A histidine sits among the valines and isoleucines of this site, a polar ring on a largely greasy stretch of β-sheet. The target is a cupin domain-containing protein from Alphaproteobacteria, and the binder is a 72-residue, three-helix miniprotein. Every structure and binding effect here comes from computation, with nothing measured.

Target: MNSSHPAGFAEAPAAAFRENGPATSPSAGTIVEGKRFRVRTLRLEPGEATMLETHLHRTEHWVVVEGTAKVTLGSQSRLVGEGEAALIPLGQRHRLENPGRMAVSLIAIETGPYLCDDDAFRHD

Starting binder: SALTKKERKALLSMLAKLKEKPSSKKNFGEKEAIEIIIEALEKFIEEATSEERKESAKESLEFYKKQLKKAQ

That histidine is the target's His61. Binder helix 1 lies along target Ile31, Val32, Val39 and Ile107, helix 2 reaches Arg36, Phe37 and Ile109, and helix 3 covers His61 and the run from Glu82 to Leu87. Mutations are always in the binder, and each round builds on the current lead, initially the starting design.

Round 1 is p.Ala10Ile/p.Phe63His. Ala10 has no stable contact, while Phe63 rests on target Leu87. The variant's predicted engagement with the target fades sharply. His63 still meets Leu87 and Ile10 gains no partner, but binder Met14 and Leu18 lose target Ile107 and Val32, respectively. Helix 1 may sit less well, though neither mutation can be singled out.

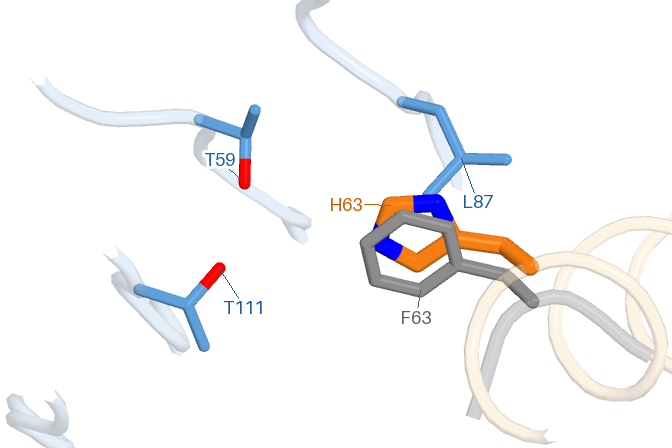
The p.Phe63His site near target Thr59, Leu87 and Thr111, with the old side chain gray, the new one orange and target residues blue. Throughout, dashed lines are the polar contacts of just the one model drawn; the description keeps to bonds found in a majority of the models.

Round 2 is p.Ala2Ser/p.Pro22Ala. Ala2 grazes target Glu82, and Pro22, in helix 1, has no lasting contact. Against the target, the pair makes for a better predicted binder and becomes the current lead. Ser2 still only grazes Glu82, whereas Ala22 settles on target Val32. Alanine suits a helix better than proline, which may help, but the two mutations are not tested separately.

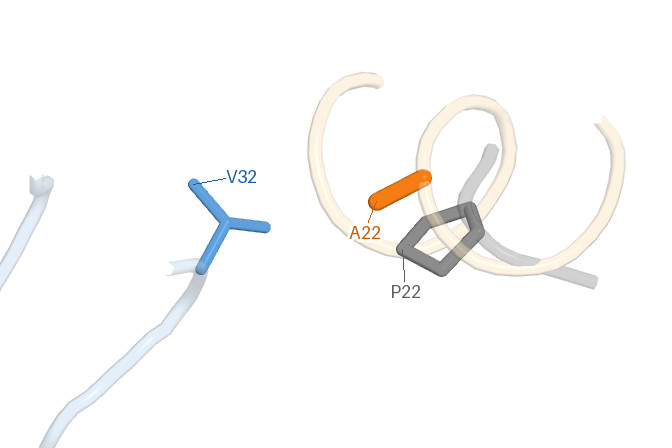
The p.Pro22Ala site with target Val32.

Round 3 is p.Leu18His/p.Arg53Phe. Leu18 covers target Val32 and Val39, while Arg53 lies against Gly83 and hydrogen-bonds to the Glu82 backbone. Versus the current lead, this is predicted to bind far worse. No reliable complex emerges. Plausibly, histidine is too polar for the valines, and phenylalanine cannot replace arginine's hydrogen bond.

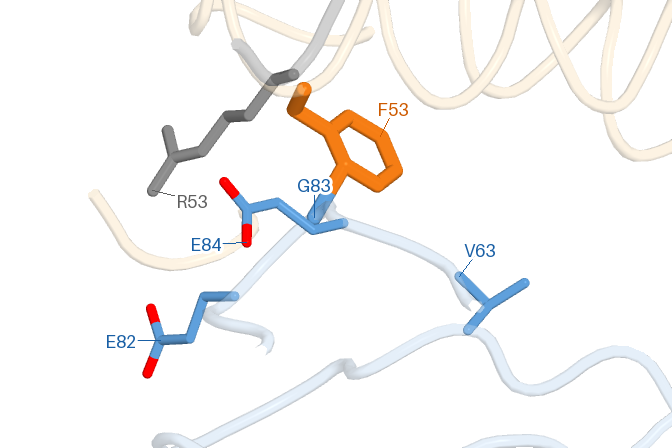
The p.Arg53Phe site with target Val63, Glu82, Gly83 and Glu84.

Round 4 is p.Ser13Glu/p.Lys19Leu/p.Ile34Leu/p.Tyr64Phe. Ser13 and Ile34 have no steady partners, and Lys19 leans on target Ile31. Tyr64 touches target Ile109 and His61, hydrogen-bonding to the latter. Should the binder carry these mutations, its predicted affinity falls steeply. Its placement becomes uncertain. Losing the tyrosine hydroxyl is one possible cause among several.

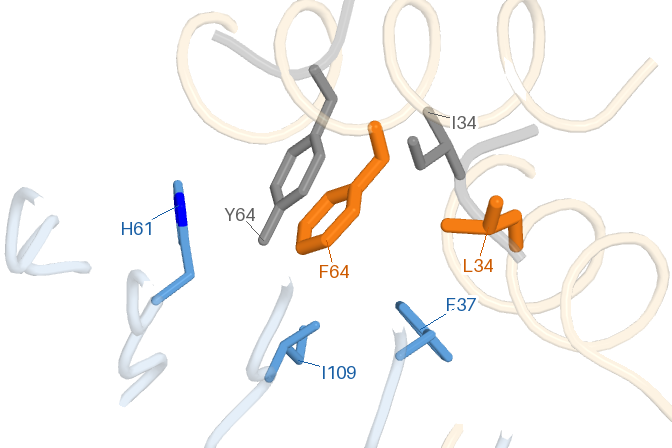
The p.Tyr64Phe and p.Ile34Leu sites with target Phe37, His61 and Ile109.

Round 5 is p.Arg8Ser/p.Leu18Ala/p.Ser56Thr/p.Phe63His. Arg8 brushes target Val65 and Glu82, Leu18 covers the valine pair, and Phe63 meets Leu87. Ser56 sits against target Glu84 and hydrogen-bonds to the Ala85 backbone. When introduced, the set severely impairs predicted binding. There is no dependable pose to inspect, but alanine may leave the valines uncovered, and threonine's extra methyl may crowd the strand.

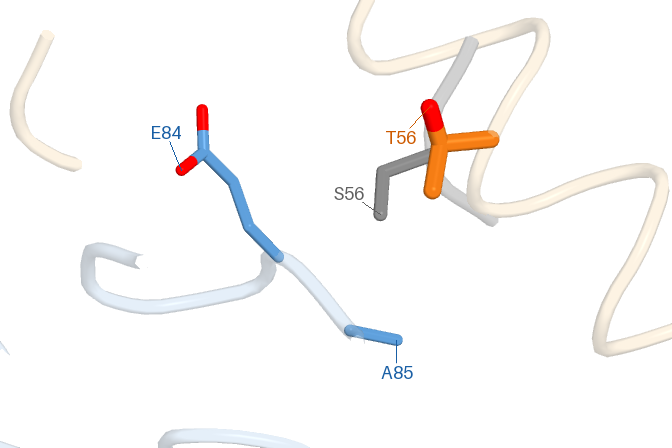
The p.Ser56Thr site with target Glu84 and Ala85.

Round 6 is p.Ser1Asn/p.Leu3Ala/p.Ser24Glu/p.Phe63Tyr. Ser1 skims target Glu82, Ser24 has no stable contact, and Phe63 meets Leu87. Leu3 nestles against target Val65 and Glu82, with a backbone hydrogen bond to Glu82. Predicted engagement drops markedly. Tyr63 keeps Leu87, but Ala3 loses Val65 and the hydrogen bond. Although binder Arg8 gains a salt bridge to Glu82, Leu18 leaves its valines and Glu30 loses its bridge to target Arg36. A shorter anchor at position 3 may loosen the whole fit.

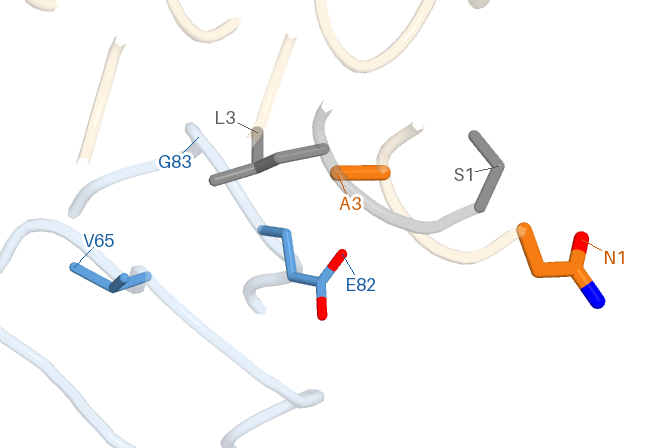
The p.Leu3Ala and p.Ser1Asn sites with target Val65, Glu82 and Gly83.

Round 7 is p.Leu18Ile/p.Ala22Gly/p.Glu30Tyr/p.Glu59Asp. Leu18 covers its valines, Ala22 touches target Val32, Glu30 pairs with Arg36, and Glu59 grazes Leu87. The combination makes for a much worse predicted binder. Ile18 keeps both valines, but Gly22 hardly reaches Val32, Asp59 loses touch, and binder Leu15 slips off target Ile31. Tyr30 lies on target Arg36 and Thr111 without the salt bridge. Lost charge pairing and glycine's poor helix propensity could both contribute.

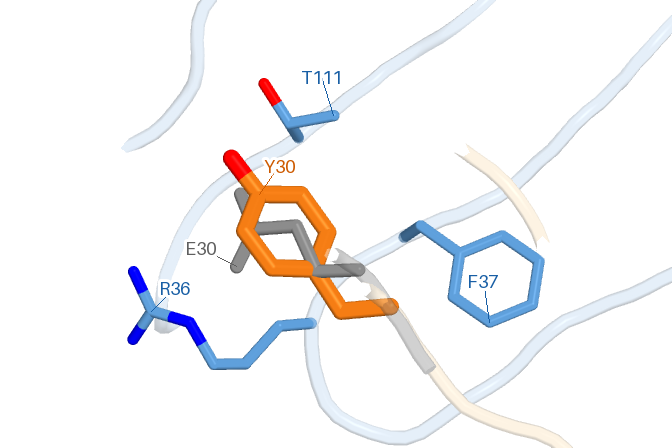
The p.Glu30Tyr site with target Arg36, Phe37 and Thr111.

Round 8 is p.Leu12Met/p.Lys19Ala/p.Glu52Phe/p.Ser60Ala. Leu12 skims target Val65 and Ile107, and Glu52 skims Glu84. Lys19 leans on target Ile31, and Ser60 hydrogen-bonds to His61. Versus the current lead, the variant is expected to bind far worse. Met12 loses contact, the other new residues only brush the target, and binder Met14 leaves Ile107. The alanines are reasonable suspects, since one removes lysine's long hydrocarbon stem and the other a hydroxyl that suits histidine.

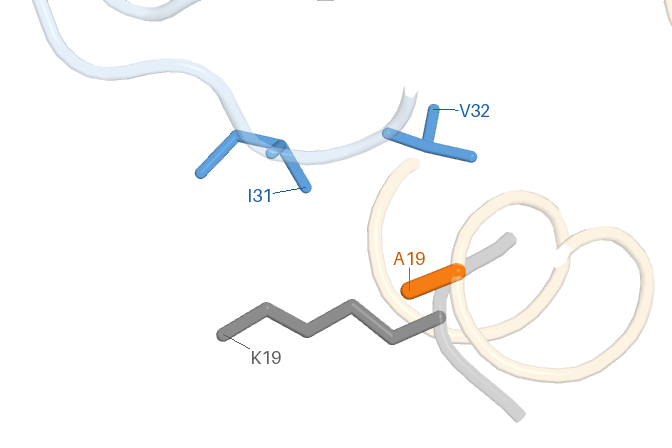
The p.Lys19Ala site with target Ile31 and Val32.

Round 9 is p.Arg8Tyr/p.Leu18Arg/p.Ile37Phe/p.Ser56Leu. Arg8 brushes target Val65 and Glu82, Leu18 covers the valines, Ile37 sits on Ile109, and Ser56 bonds to the Ala85 backbone. With these mutations, predicted affinity plunges. The binder finds no convincing placement. Burying a charge against valines is usually costly, and leucine at 56 adds bulk while removing a hydrogen-bonding group, so either could matter.

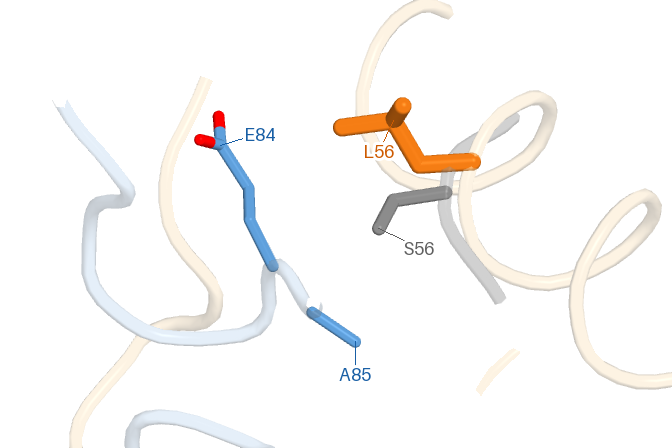
The p.Ser56Leu site with target Glu84 and Ala85, the variant laid onto the earlier pose.

Round 10 is p.Phe28Leu/p.Glu30Phe/p.Ala33Lys/p.Tyr64Trp. Phe28 and Ala33 both touch target Phe37, Glu30 pairs with Arg36, and Tyr64 meets His61 and Ile109. Once introduced, the set greatly impairs modelled binding. Trp64 keeps those partners and a hydrogen bond while adding target Phe37 and Thr111, and Phe30 and Lys33 also spread further. However, Leu28 loses contact, the salt bridge goes, and binder Ala22 leaves target Val32. The extra bulk apparently fails to repay those losses.

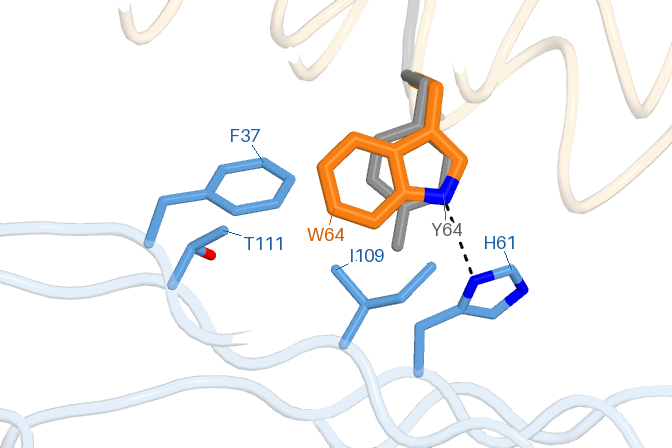
The p.Tyr64Trp site with target Phe37, His61, Ile109 and Thr111.

Round 11 is p.Ser1Asn/p.Ser23Lys/p.Leu41Phe/p.Phe63His. Ser1 skims target Glu82, Ser23 and Leu41 have no stable contacts, and Phe63 meets Leu87. The variant's predicted engagement intensifies, and it becomes the current lead. Asn1, Lys23 and His63 behave like their predecessors, but Phe41 now reaches from helix 2 to target His61 and Val63. Binder Arg8 gains a salt bridge to Glu82, while Ala22 loses Val32. The ring at 41 plausibly fills space that leucine leaves open, though its effect is not isolated.

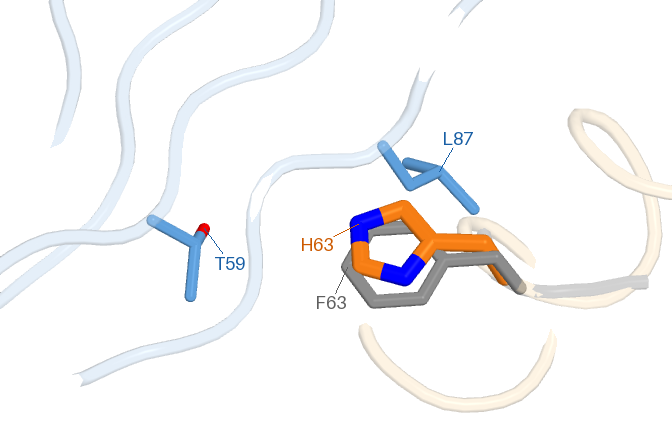
The p.Phe63His site with target Thr59 and Leu87.

Round 12 is p.Leu18Met/p.Ala33Phe/p.Arg53Glu/p.Ser60Pro. Leu18 covers the valines, Ala33 touches target Phe37, and Arg53 and Ser60 hydrogen-bond to the Glu82 backbone and His61, respectively. These make for a far worse predicted binder, with no trustworthy pose. Glutamate at 53 would face the target's acidic Glu82 and Glu84, proline may kink helix 3, and a ring at 33 may not fit.

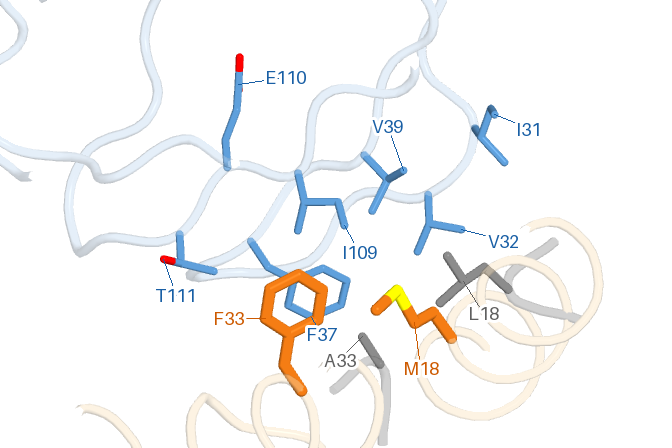
The p.Ala33Phe and p.Leu18Met sites with target residues including Val32, Phe37, Val39 and Ile109.

Round 13 is p.Phe44Trp/p.Arg53Asn/p.Tyr64Met/p.Gln67Ser. Phe44 and Arg53 lie against target Gly83, with Arg53 also bonding to the Glu82 backbone. Tyr64 holds target His61 and Ile109, and Gln67 grazes Thr111. Relative to the current lead, this is predicted to bind much worse. The complex cannot be modelled with confidence. Asparagine may be too short to stand in for arginine, and methionine lacks tyrosine's ring and hydroxyl.

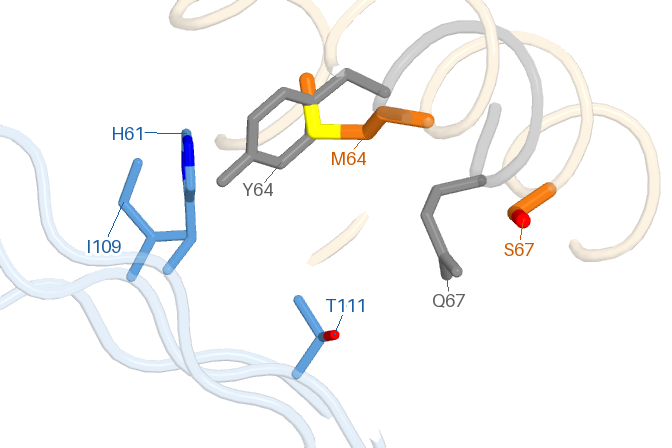
The p.Tyr64Met and p.Gln67Ser sites with target His61, Ile109 and Thr111, the variant laid onto the earlier pose.

Round 14 is p.Lys19Phe/p.Glu59Tyr. Lys19 leans on target Ile31, and Glu59 now has no steady partner. Should the binder carry both, its expected affinity falls a long way. Tyr59 finds no partner, while Phe19 lands on target Phe37, Val39 and Ile109 in a shifted pose. Binder Arg8 picks up target Glu66, but Met14, Leu15 and Leu18 each lose contacts. The new ring may be drawing helix 1 out of register.

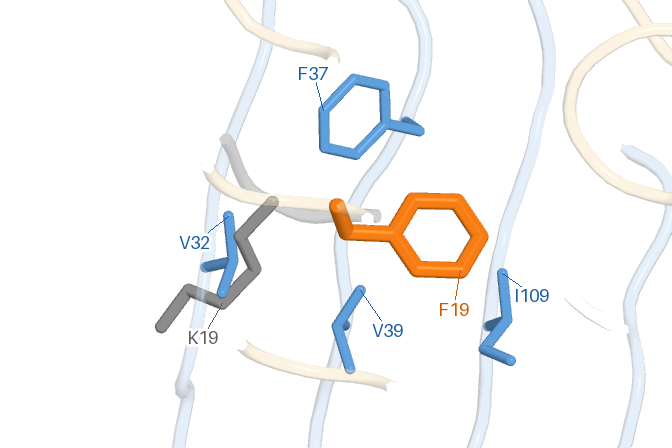
The p.Lys19Phe site with target Val32, Phe37, Val39 and Ile109, the old binder laid onto the new pose.

Round 15 is p.Leu15Ile/p.Phe41His. Leu15 spans target Ile31 and Ile107, and Phe41 covers His61 and Val63. Introducing the pair badly impairs predicted binding. Ile15 keeps both partners, but His41 only skims His61 and loses Val63. Binder Arg8 also loses its salt bridge, and Leu11 leaves target Val65. A smaller, polar ring probably fills this spot poorly, although isoleucine's branching could contribute.

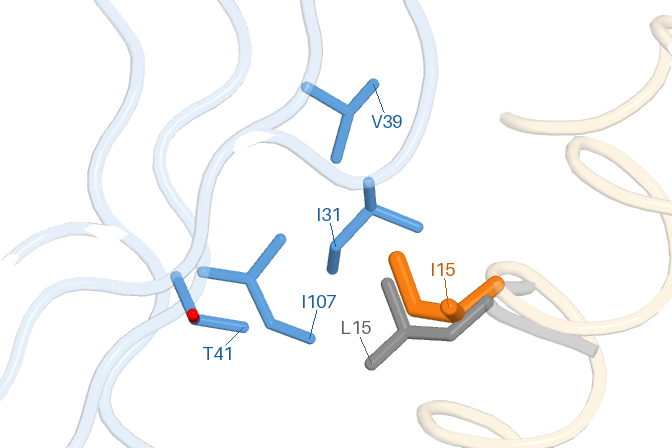
The p.Leu15Ile site with target Ile31, Val39, Thr41 and Ile107.

Round 16 is p.Phe41Leu/p.Phe44Arg. Phe41 covers target His61 and Val63, and Phe44 lies on Gly83. Predicted engagement with the target fades dramatically. Leu41 again makes no stable contact, and Arg44 trades packing for a hydrogen bond to the Gly83 backbone. Binder Met14 and Leu18 also lose their partners. One polar link seems a poor substitute for the aromatic packing.

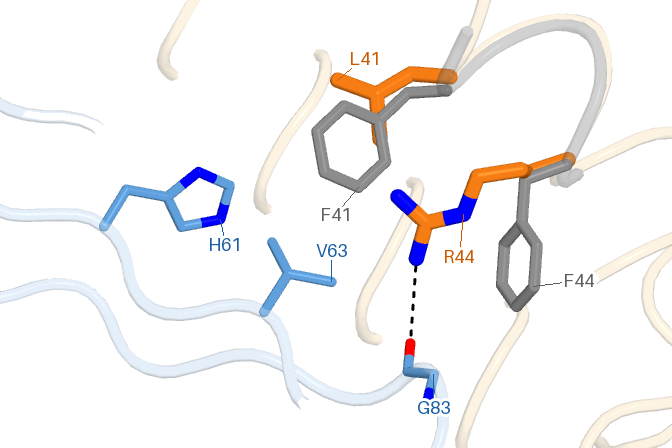
The p.Phe44Arg and p.Phe41Leu sites with target His61, Val63 and Gly83.

Round 17 is p.Glu52Lys/p.His63Phe. Glu52 lightly touches target Glu84, and His63 rests on Leu87. The pair makes for an essentially unchanged predicted binder, so the current lead stays. Lys52 forms a salt bridge with Glu84, Phe63 keeps Leu87, and binder Leu12 gains target Val65. Unless the effects cancel, the new bridge adds little and either ring serves at 63.

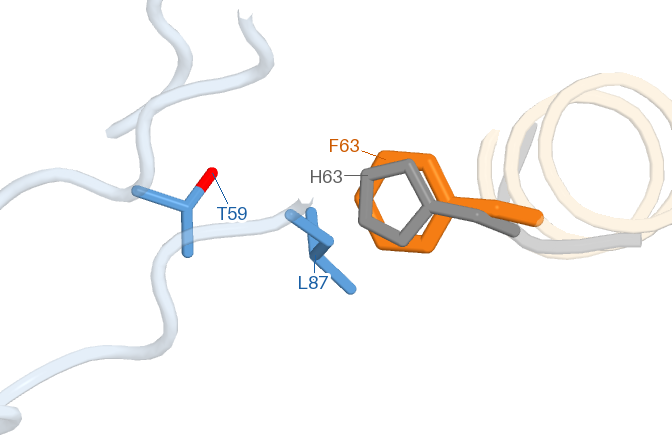
The p.His63Phe site with target Thr59 and Leu87.

The best design overall is the round 11 variant, which carries p.Ser1Asn/p.Ala2Ser/p.Pro22Ala/p.Ser23Lys/p.Leu41Phe/p.Phe63His. It has a confidently modelled interface and is predicted to bind far better than the start.

Final binder: NSLTKKERKALLSMLAKLKEKAKSKKNFGEKEAIEIIIEAFEKFIEEATSEERKESAKESLEHYKKQLKKAQ

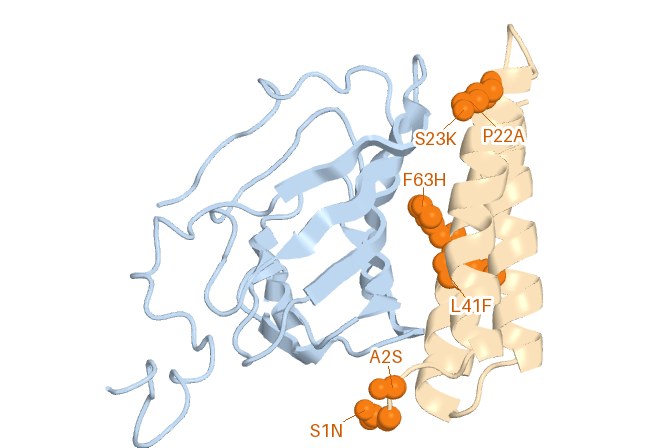
The whole final complex, with the target pale blue, the binder pale orange and side chains that differ from the start as orange spheres.

So what does this target want? Every round combines mutations, so preferences at single positions remain inferences. The predictions favor nonpolar cover for the sheet: binder Leu3 and Leu11 around target Val65, Met14 and Leu15 on Ile107, Leu18 on Val32 and Val39, Ile37 on Ile109, and the stem of Lys19 on Ile31. They favor a small Ala33 beside Phe28 on target Phe37, and phenylalanines at 41 and 44 over target His61, Val63 and Gly83. At binder position 63, histidine and phenylalanine both appear acceptable.

The favored polar groups each have a specific partner. Binder Ser60 and Tyr64 hydrogen-bond to target His61, Arg53 and the compact Ser56 reach the backbone of target Glu82 and Ala85, and Glu30 and Arg8 pair with target Arg36 and Glu82. The predictions argue against shrinking the nonpolar anchors or making them polar, stripping out those hydrogen bonds and salt bridges, and adding bulk at 19, 30 or 33 that gains contacts locally while helix 1 loses its own.